# Fitting a minibinder to a lupin protein

The target was a reverse transcriptase Ty1/copia-type domain-containing protein from Lupinus angustifolius, possibly a single domain of it. Its site combined strands, loops and helices, offering largely hydrophobic side chains alongside some polar and positively charged ones. The binder had 67 residues and met this surface with two helices. All structures and binding effects here were computed, not measured, and may be mistaken.

Target sequence: MKAEFEMNDLGNLSYFLGIEFTRSKEGILMHQRKYSNDVLKRFNMEHCNLASTPMKTSSMITASEVGTKSIDKTLYRQIIGCLRYICNTRPDIAYSVGVVSRFMESPKRANLLDAKIILRYVKGTINLGILLPAGSSL

Starting binder sequence: NKKEELKEILEALKLYYKRSKKRFKRLLAKKSYSDDPDRYDKIEYASRYIKFIRKLIKALEKKIKKQ

Each candidate was built from, and compared with, the best design so far, called the parent sequence. All substitutions were in the binder.

## 1. Y45F and L60V

On the binder's second helix, Y45 hydrogen-bonded to the backbone of target C87 and packed against target A94, while L60 rested on target F16. Predicted binding was essentially unchanged, so the parent sequence stayed. F45, lacking the hydroxyl, only grazed target C87, and V60 made no lasting contact. Binder Y49 gained a hydrogen bond to the backbone of target N88, perhaps offsetting these losses.

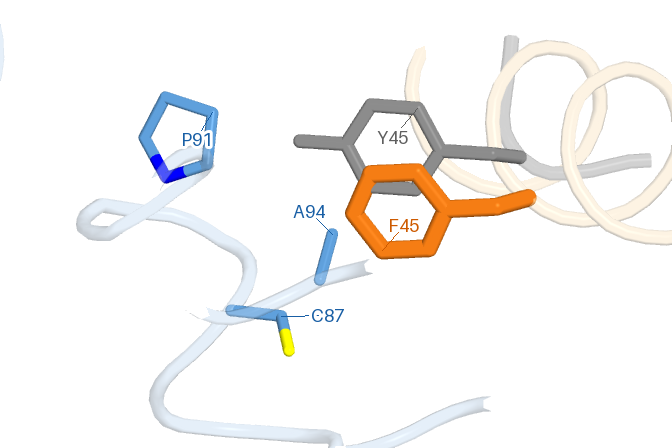
Y45F is shown near target C87, P91 and A94, with the old side chain gray, the new one orange and target residues blue. Each close-up shows one of several predicted models, with close polar atoms joined by dashes; the description keeps to bonds found in a majority of the models.

## 2. L6F and Y16F

On the first helix, binder L6 touched target L13, and binder Y16 lay against target I130 and L132. The pair left predicted binding about level and was not kept. F6 merely brushed target S14, but F16 retained both partners, suggesting that the tyrosine hydroxyl was dispensable.

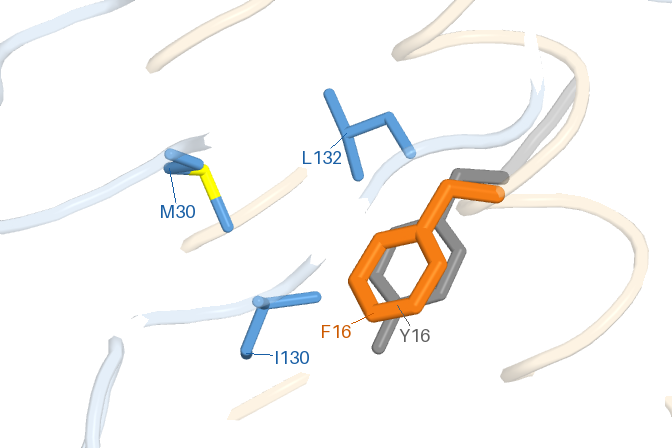
Y16F is shown with target M30, I130 and L132.

## 3. E5D and F52M

Binder E5 hardly reached target R23, while F52, on the second helix, packed against target I19 and N88. Predicted binding was reduced, and the candidate was dropped. D5 gained a salt bridge to target R23 and contact with target L13, but M52 lost target I19. Flexible methionine may have filled that hydrophobic spot less well, although neither substitution was tested alone.

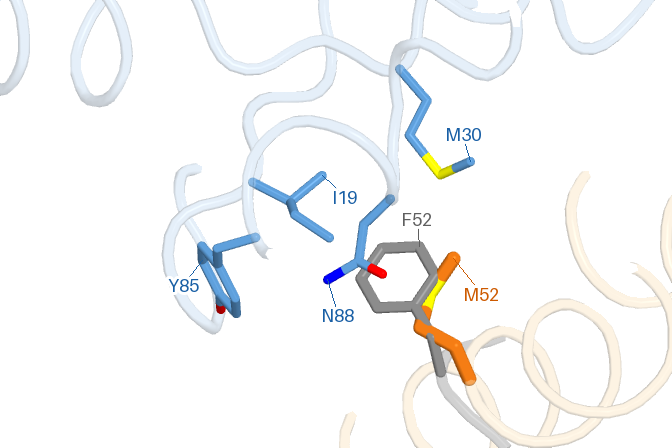
F52M is shown among target I19, M30, Y85 and N88.

## 4. K2R, E5D, E8D and A59V

Binder K2 had no steady partner, and E5 skimmed target R23. E8 formed a salt bridge with that arginine and touched target I28, while A59 met target F16. With predicted binding unchanged, the parent sequence remained. R2 stayed free, both aspartates paired with target R23, and V59 added target L17, but the shorter D8 lost target I28. E5D's presence here pointed toward F52M as the earlier liability.

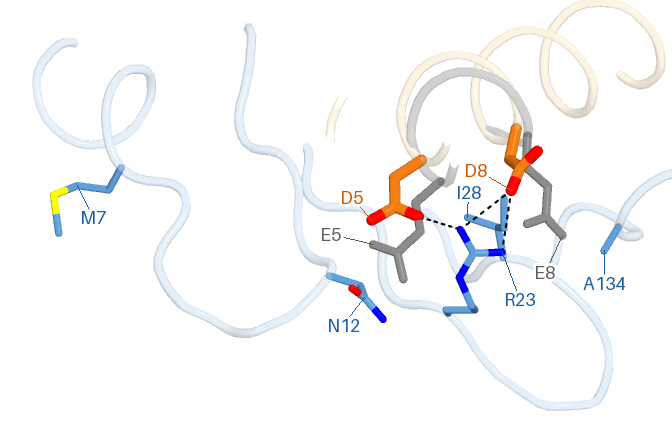
E8D and E5D are shown near target N12, R23 and I28.

## 5. Y49Q and A59S

On the second helix, binder Y49 packed against target N88 and I130, and A59 against target F16. These substitutions improved predicted binding, and both entered the parent sequence.

Q49 hydrogen-bonded to the backbone of target N88, while S59 only brushed target F16 and L17. Binder Y45 now also reached target P91, and binder I53 reached target M30. A slimmer polar side chain at 49 may have let the helix settle better, but the credit belonged to the pair.

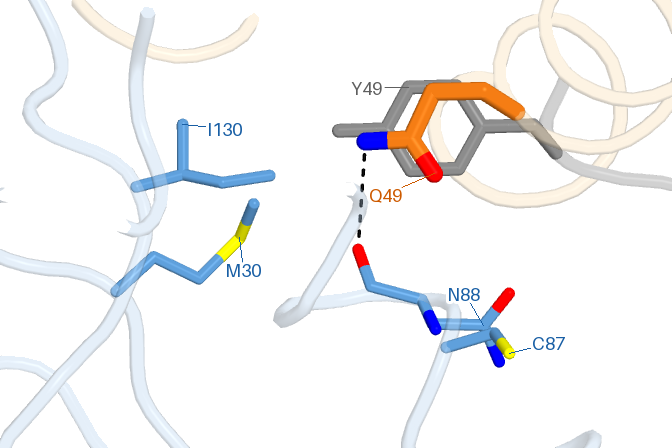
Y49Q is shown with target M30, C87, N88 and I130.

## 6. I9V, Y45I, F52Y and L56S

Binder I9 touched target F21, and Y45 engaged target C87, P91 and A94. F52 sat against target I19, Y85 and N88, and L56 against target L17 and I19. Predicted binding was sharply reduced, and the candidate was discarded.

The binder shifted position. V9 kept its partner, but I45 retained only target A94, Y52 lost target Y85, and S56 scarcely touched anything. Thinner hydrophobic packing along the second helix was a plausible cause.

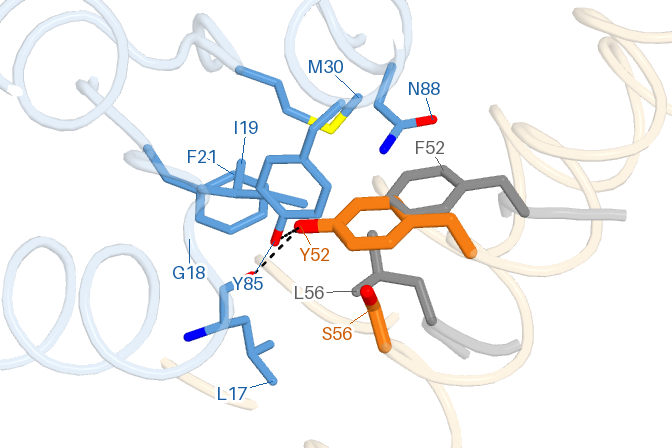
F52Y and L56S are shown near target L17, I19, Y85 and N88.

## 7. L15N and R48D

Binder L15, on the first helix, touched target P133, and R48, on the second, lay near the like-charged target R84. Predicted binding held steady, and neither substitution was retained. D48 turned a likely repulsion into a salt bridge, while N15 lost its contact. The effects may have cancelled, or both may have been small.

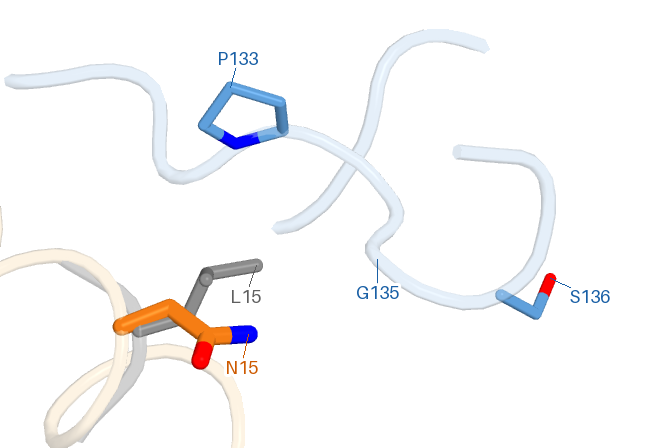
L15N is shown beside target P133, G135 and S136.

## 8. L15Y and L60I

Binder L15 and L60 leaned on target loop residues P133 and F16, respectively. The candidate matched the parent sequence in predicted binding and did not replace it. Y15 moved to target L138, and I60 added target F21. Both positions seemed tolerant of different hydrophobic shapes.

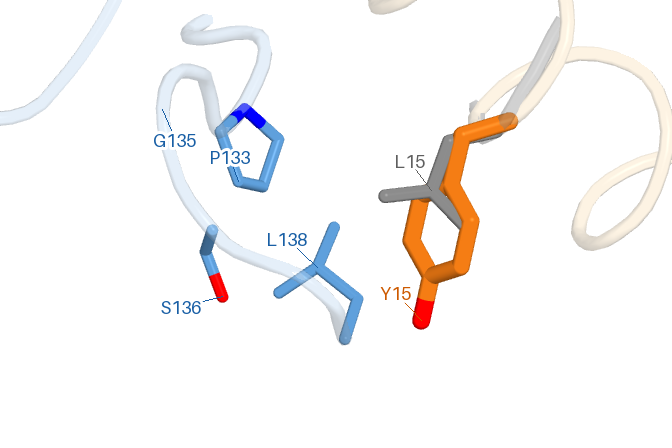
L15Y is shown with target P133, S136 and L138.

## 9. L13V, R19I, D41E and Y45E

Binder L13 packed against target F21 and L132, and R19 against target P133 and L138. D41 grazed target Y95, while Y45 held its backbone hydrogen bond and surrounding contacts. Predicted binding was about the same, so none was carried forward.

V13 kept only target F21, I19 lost contact, E41 brushed target G98, and E45 kept only target A94. New packing elsewhere, including binder Y16 on target M30, may have compensated.

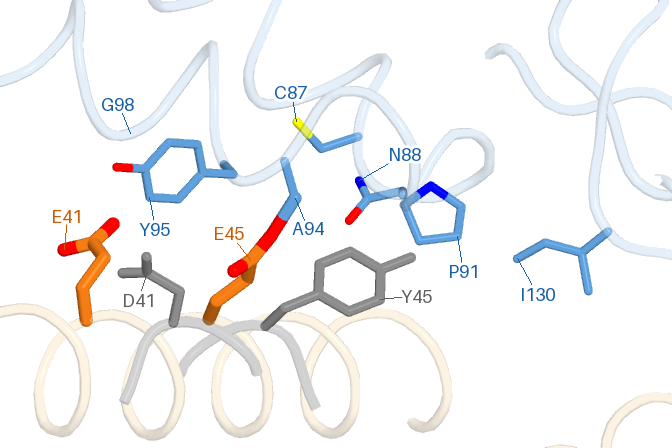
Y45E and D41E are shown near target C87, A94, Y95 and G98.

## 10. K2S, E8W, R19M and R48W

Binder K2 was free, E8 paired with target R23 and touched target I28, R19 met target P133 and L138, and R48 faced target R84. This set reduced predicted binding and was set aside.

S2 remained free, M19 moved to target M1, and W48 packed on target R84. W8 spread across target L13, R23, I28 and S136 but could not form a salt bridge. Broader contact may have been a poor exchange for that charge pair.

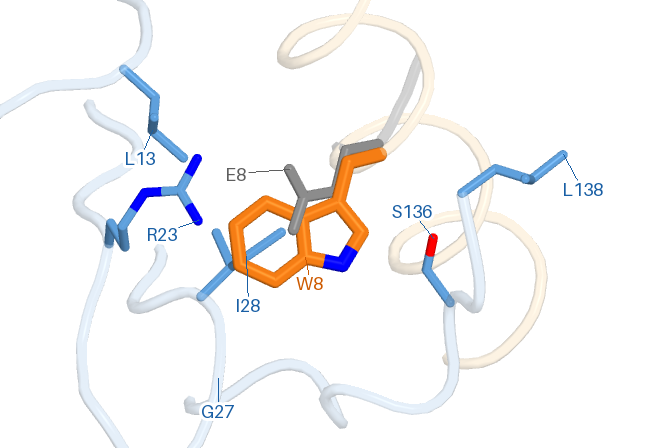
E8W is shown among target L13, R23, I28 and S136.

## 11. E8N, L13Y, Y45H and L60M

Binder E8 supplied the salt bridge to target R23, and L13 lay on target F21 and L132. Y45 bonded to the backbone of target C87, and L60 touched target F16. A large reduction in predicted binding ruled the candidate out. No reliable placement emerged, so new contacts could not be read. Losing the charge at 8 or crowding position 13 might have contributed.

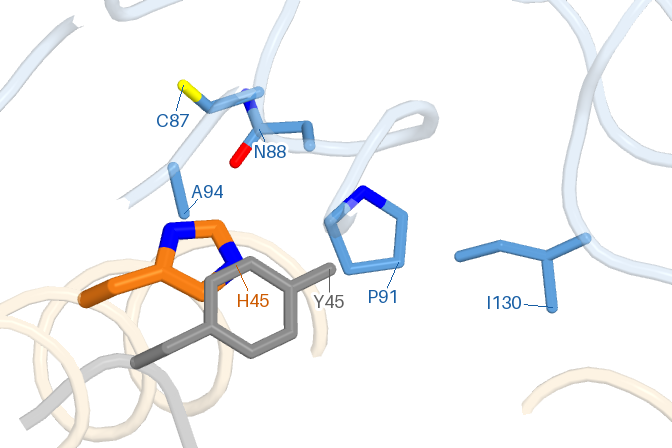
Y45H is shown with target C87, N88, P91 and A94.

## 12. L6H, Y16L, R23W and F52Q

Binder L6 skimmed target S14, and binder R23 had no steady partner. Y16 covered target I130 and L132, and F52 met target I19, Y85 and N88. Predicted binding was greatly reduced, and the parent sequence stood. The model could not place this binder with confidence. Removing an aromatic ring from each helix, and putting a polar amide at 52, may have weakened both hydrophobic patches.

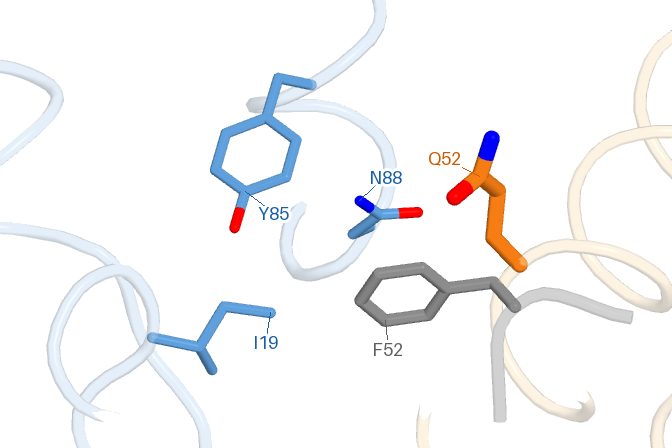
F52Q is shown beside target I19, Y85 and N88.

## 13. Y16I, R19Y, Y45W and R48D

Binder Y16 touched target I130 and L132, and R19 touched target P133 and L138. Y45 engaged target C87, P91 and A94, and R48 neighbored target R84. The candidate was rejected, its predicted binding heavily reduced.

I16 lost target I130, Y19 lost contact, and W45 held only target A94. D48 again bridged to target R84. Since R48D had been tolerated before, the missing ring at 16 and the bulk at 45 were likelier causes.

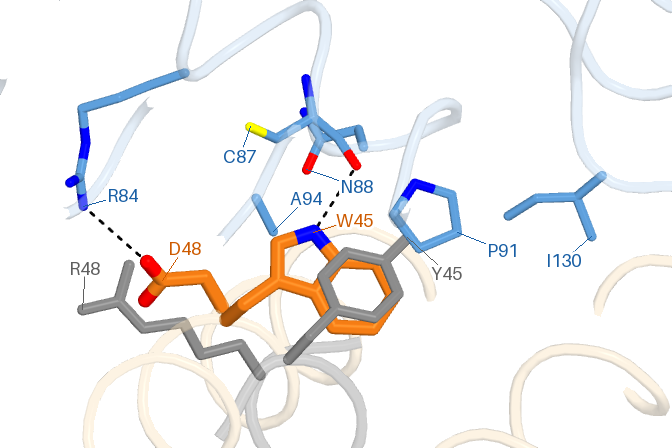
Y45W and R48D are shown near target R84, C87, P91 and A94.

## 14. I53E and L56Y

On the second helix, binder I53 touched target M30, and L56 touched target L17 and I19. Predicted binding showed no clear change, and the parent sequence stayed. E53 lost contact, whereas Y56 packed against target F16, L17, I19 and F21 and hydrogen-bonded to the backbone of target F16. There was apparently room for a ring, whose gains may have balanced the loss at 53.

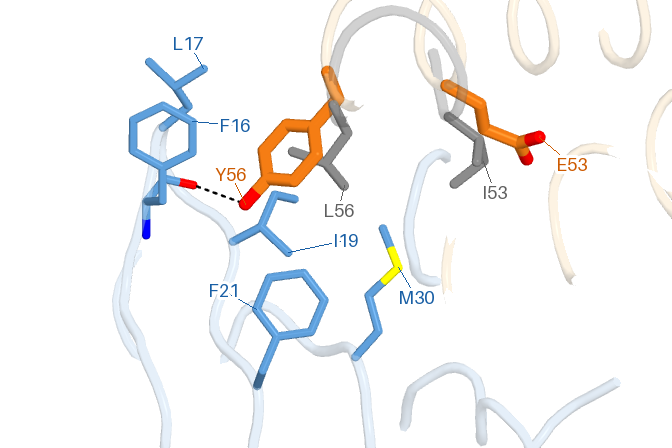
L56Y and I53E are shown with target F16, L17, I19, F21 and M30.

## 15. R48Y and I53L

Binder R48 sat near target R84, and I53 rested on target M30. Neither substitution was adopted, as predicted binding was unchanged. Y48 and L53 made only glancing contact with those respective partners. Removing the like charge again brought no net gain, suggesting that any repulsion was mild.

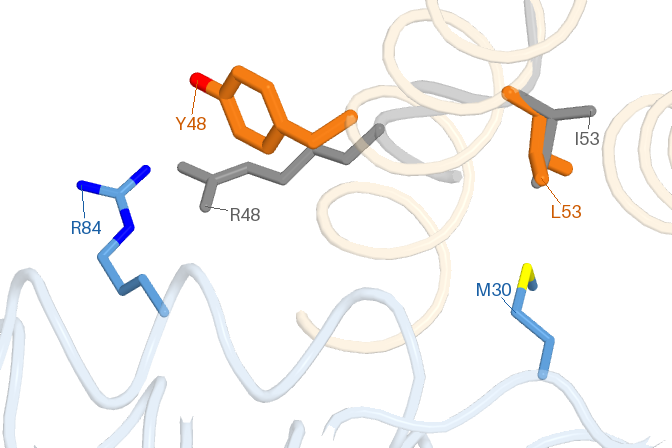
R48Y and I53L are shown beside target M30 and R84.

## 16. L13F and R23L

On the first helix, binder L13 packed against target F21 and L132, while binder R23 made no lasting contact. Predicted binding was strongly reduced, and the pair was dropped.

F13 kept both partners and added target M30, which binder I53 lost, while L23 stayed free. The contacts did not explain so large a fall. The ring may have crowded the interface, but an indirect effect of R23L remained possible.

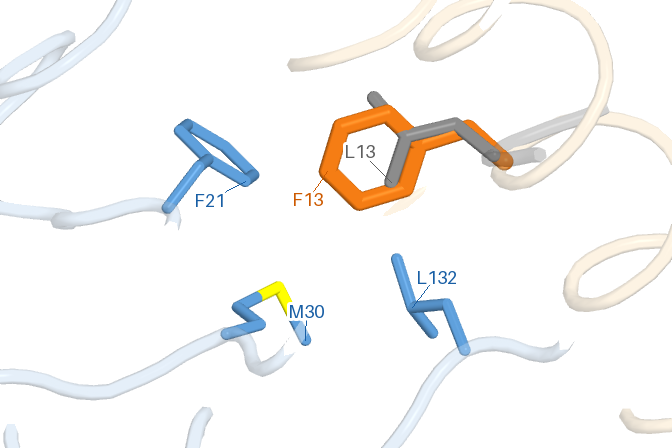
L13F is shown among target F21, M30 and L132.

## 17. Y40E, D41I, Y45H and F52L

On the second helix, binder Y40 had no steady partner, and D41 grazed target Y95. Y45 engaged target C87, P91 and A94, and F52 met target I19, Y85 and N88. Predicted binding was improved, and this candidate became the parent sequence.

E40 stayed free, but I41 packed against target Y95 and G98, a surface plausibly better suited to a hydrophobic side chain than a charged one. H45 touched target C87 and A94 without the hydrogen bond, and L52 preserved all of phenylalanine's partners. Binder R48 now packed on target R84 and bonded to its backbone. No substitution was isolated, and Y45H had also appeared in candidate 11, showing how much context could matter.

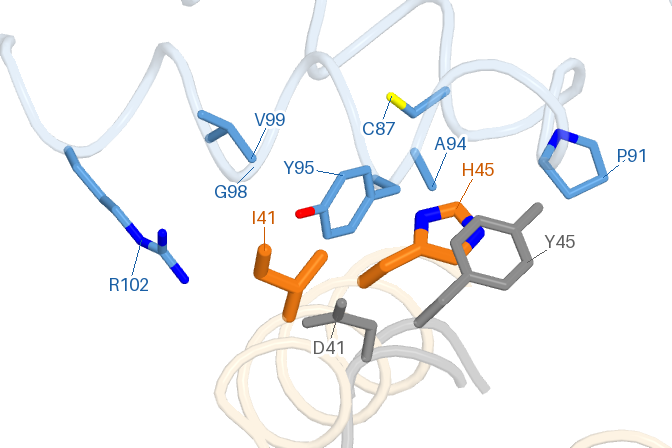
Y45H and D41I are shown near target C87, A94, Y95 and G98.

## The best design and what the predictions favored

Candidate 17 was the best overall, with a confidently modelled interface and better predicted binding than the start. It carried Y40E, D41I, Y45H, Y49Q, F52L and A59S.

Final binder sequence: NKKEELKEILEALKLYYKRSKKRFKRLLAKKSYSDDPDREIKIEHASRQIKLIRKLIKSLEKKIKKQ

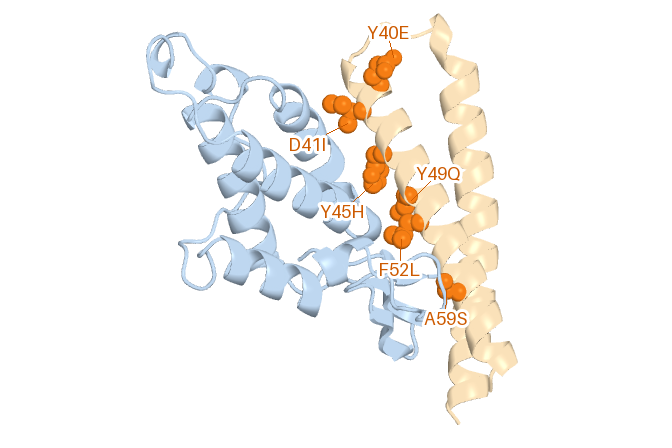
The whole final complex is shown with the target pale blue, the binder pale orange and side chains that differ from the start as orange spheres.

On the binder's first helix, the predictions favored an acid at 8 facing target R23, and modest aliphatic side chains at 9, 12 and 13 over target F21 and L132. An aromatic ring at 16 suited target I130 and L132.

On the second helix, they favored isoleucine at 41 against target Y95 and G98, and glutamine at 49 bonding to the backbone of target N88. Position 52 suited leucine or phenylalanine reaching target I19, Y85 and N88, and 56 suited leucine or tyrosine by target F16 and I19. Position 45 accepted several side chains, depending on context. Binder E44 and R48 both engaged target R84 in the final model, and removing the positive charge at 48 had offered no clear benefit.

The predictions argued against losing the acid at 8, placing a ring at 13, removing the ring at 16, and using methionine or polar groups at 52. Isoleucine or tryptophan at 45, serine at 56 and replacements of binder R23 also appeared only in poorer candidates. Because substitutions always came in groups, each of these preferences remained an inference.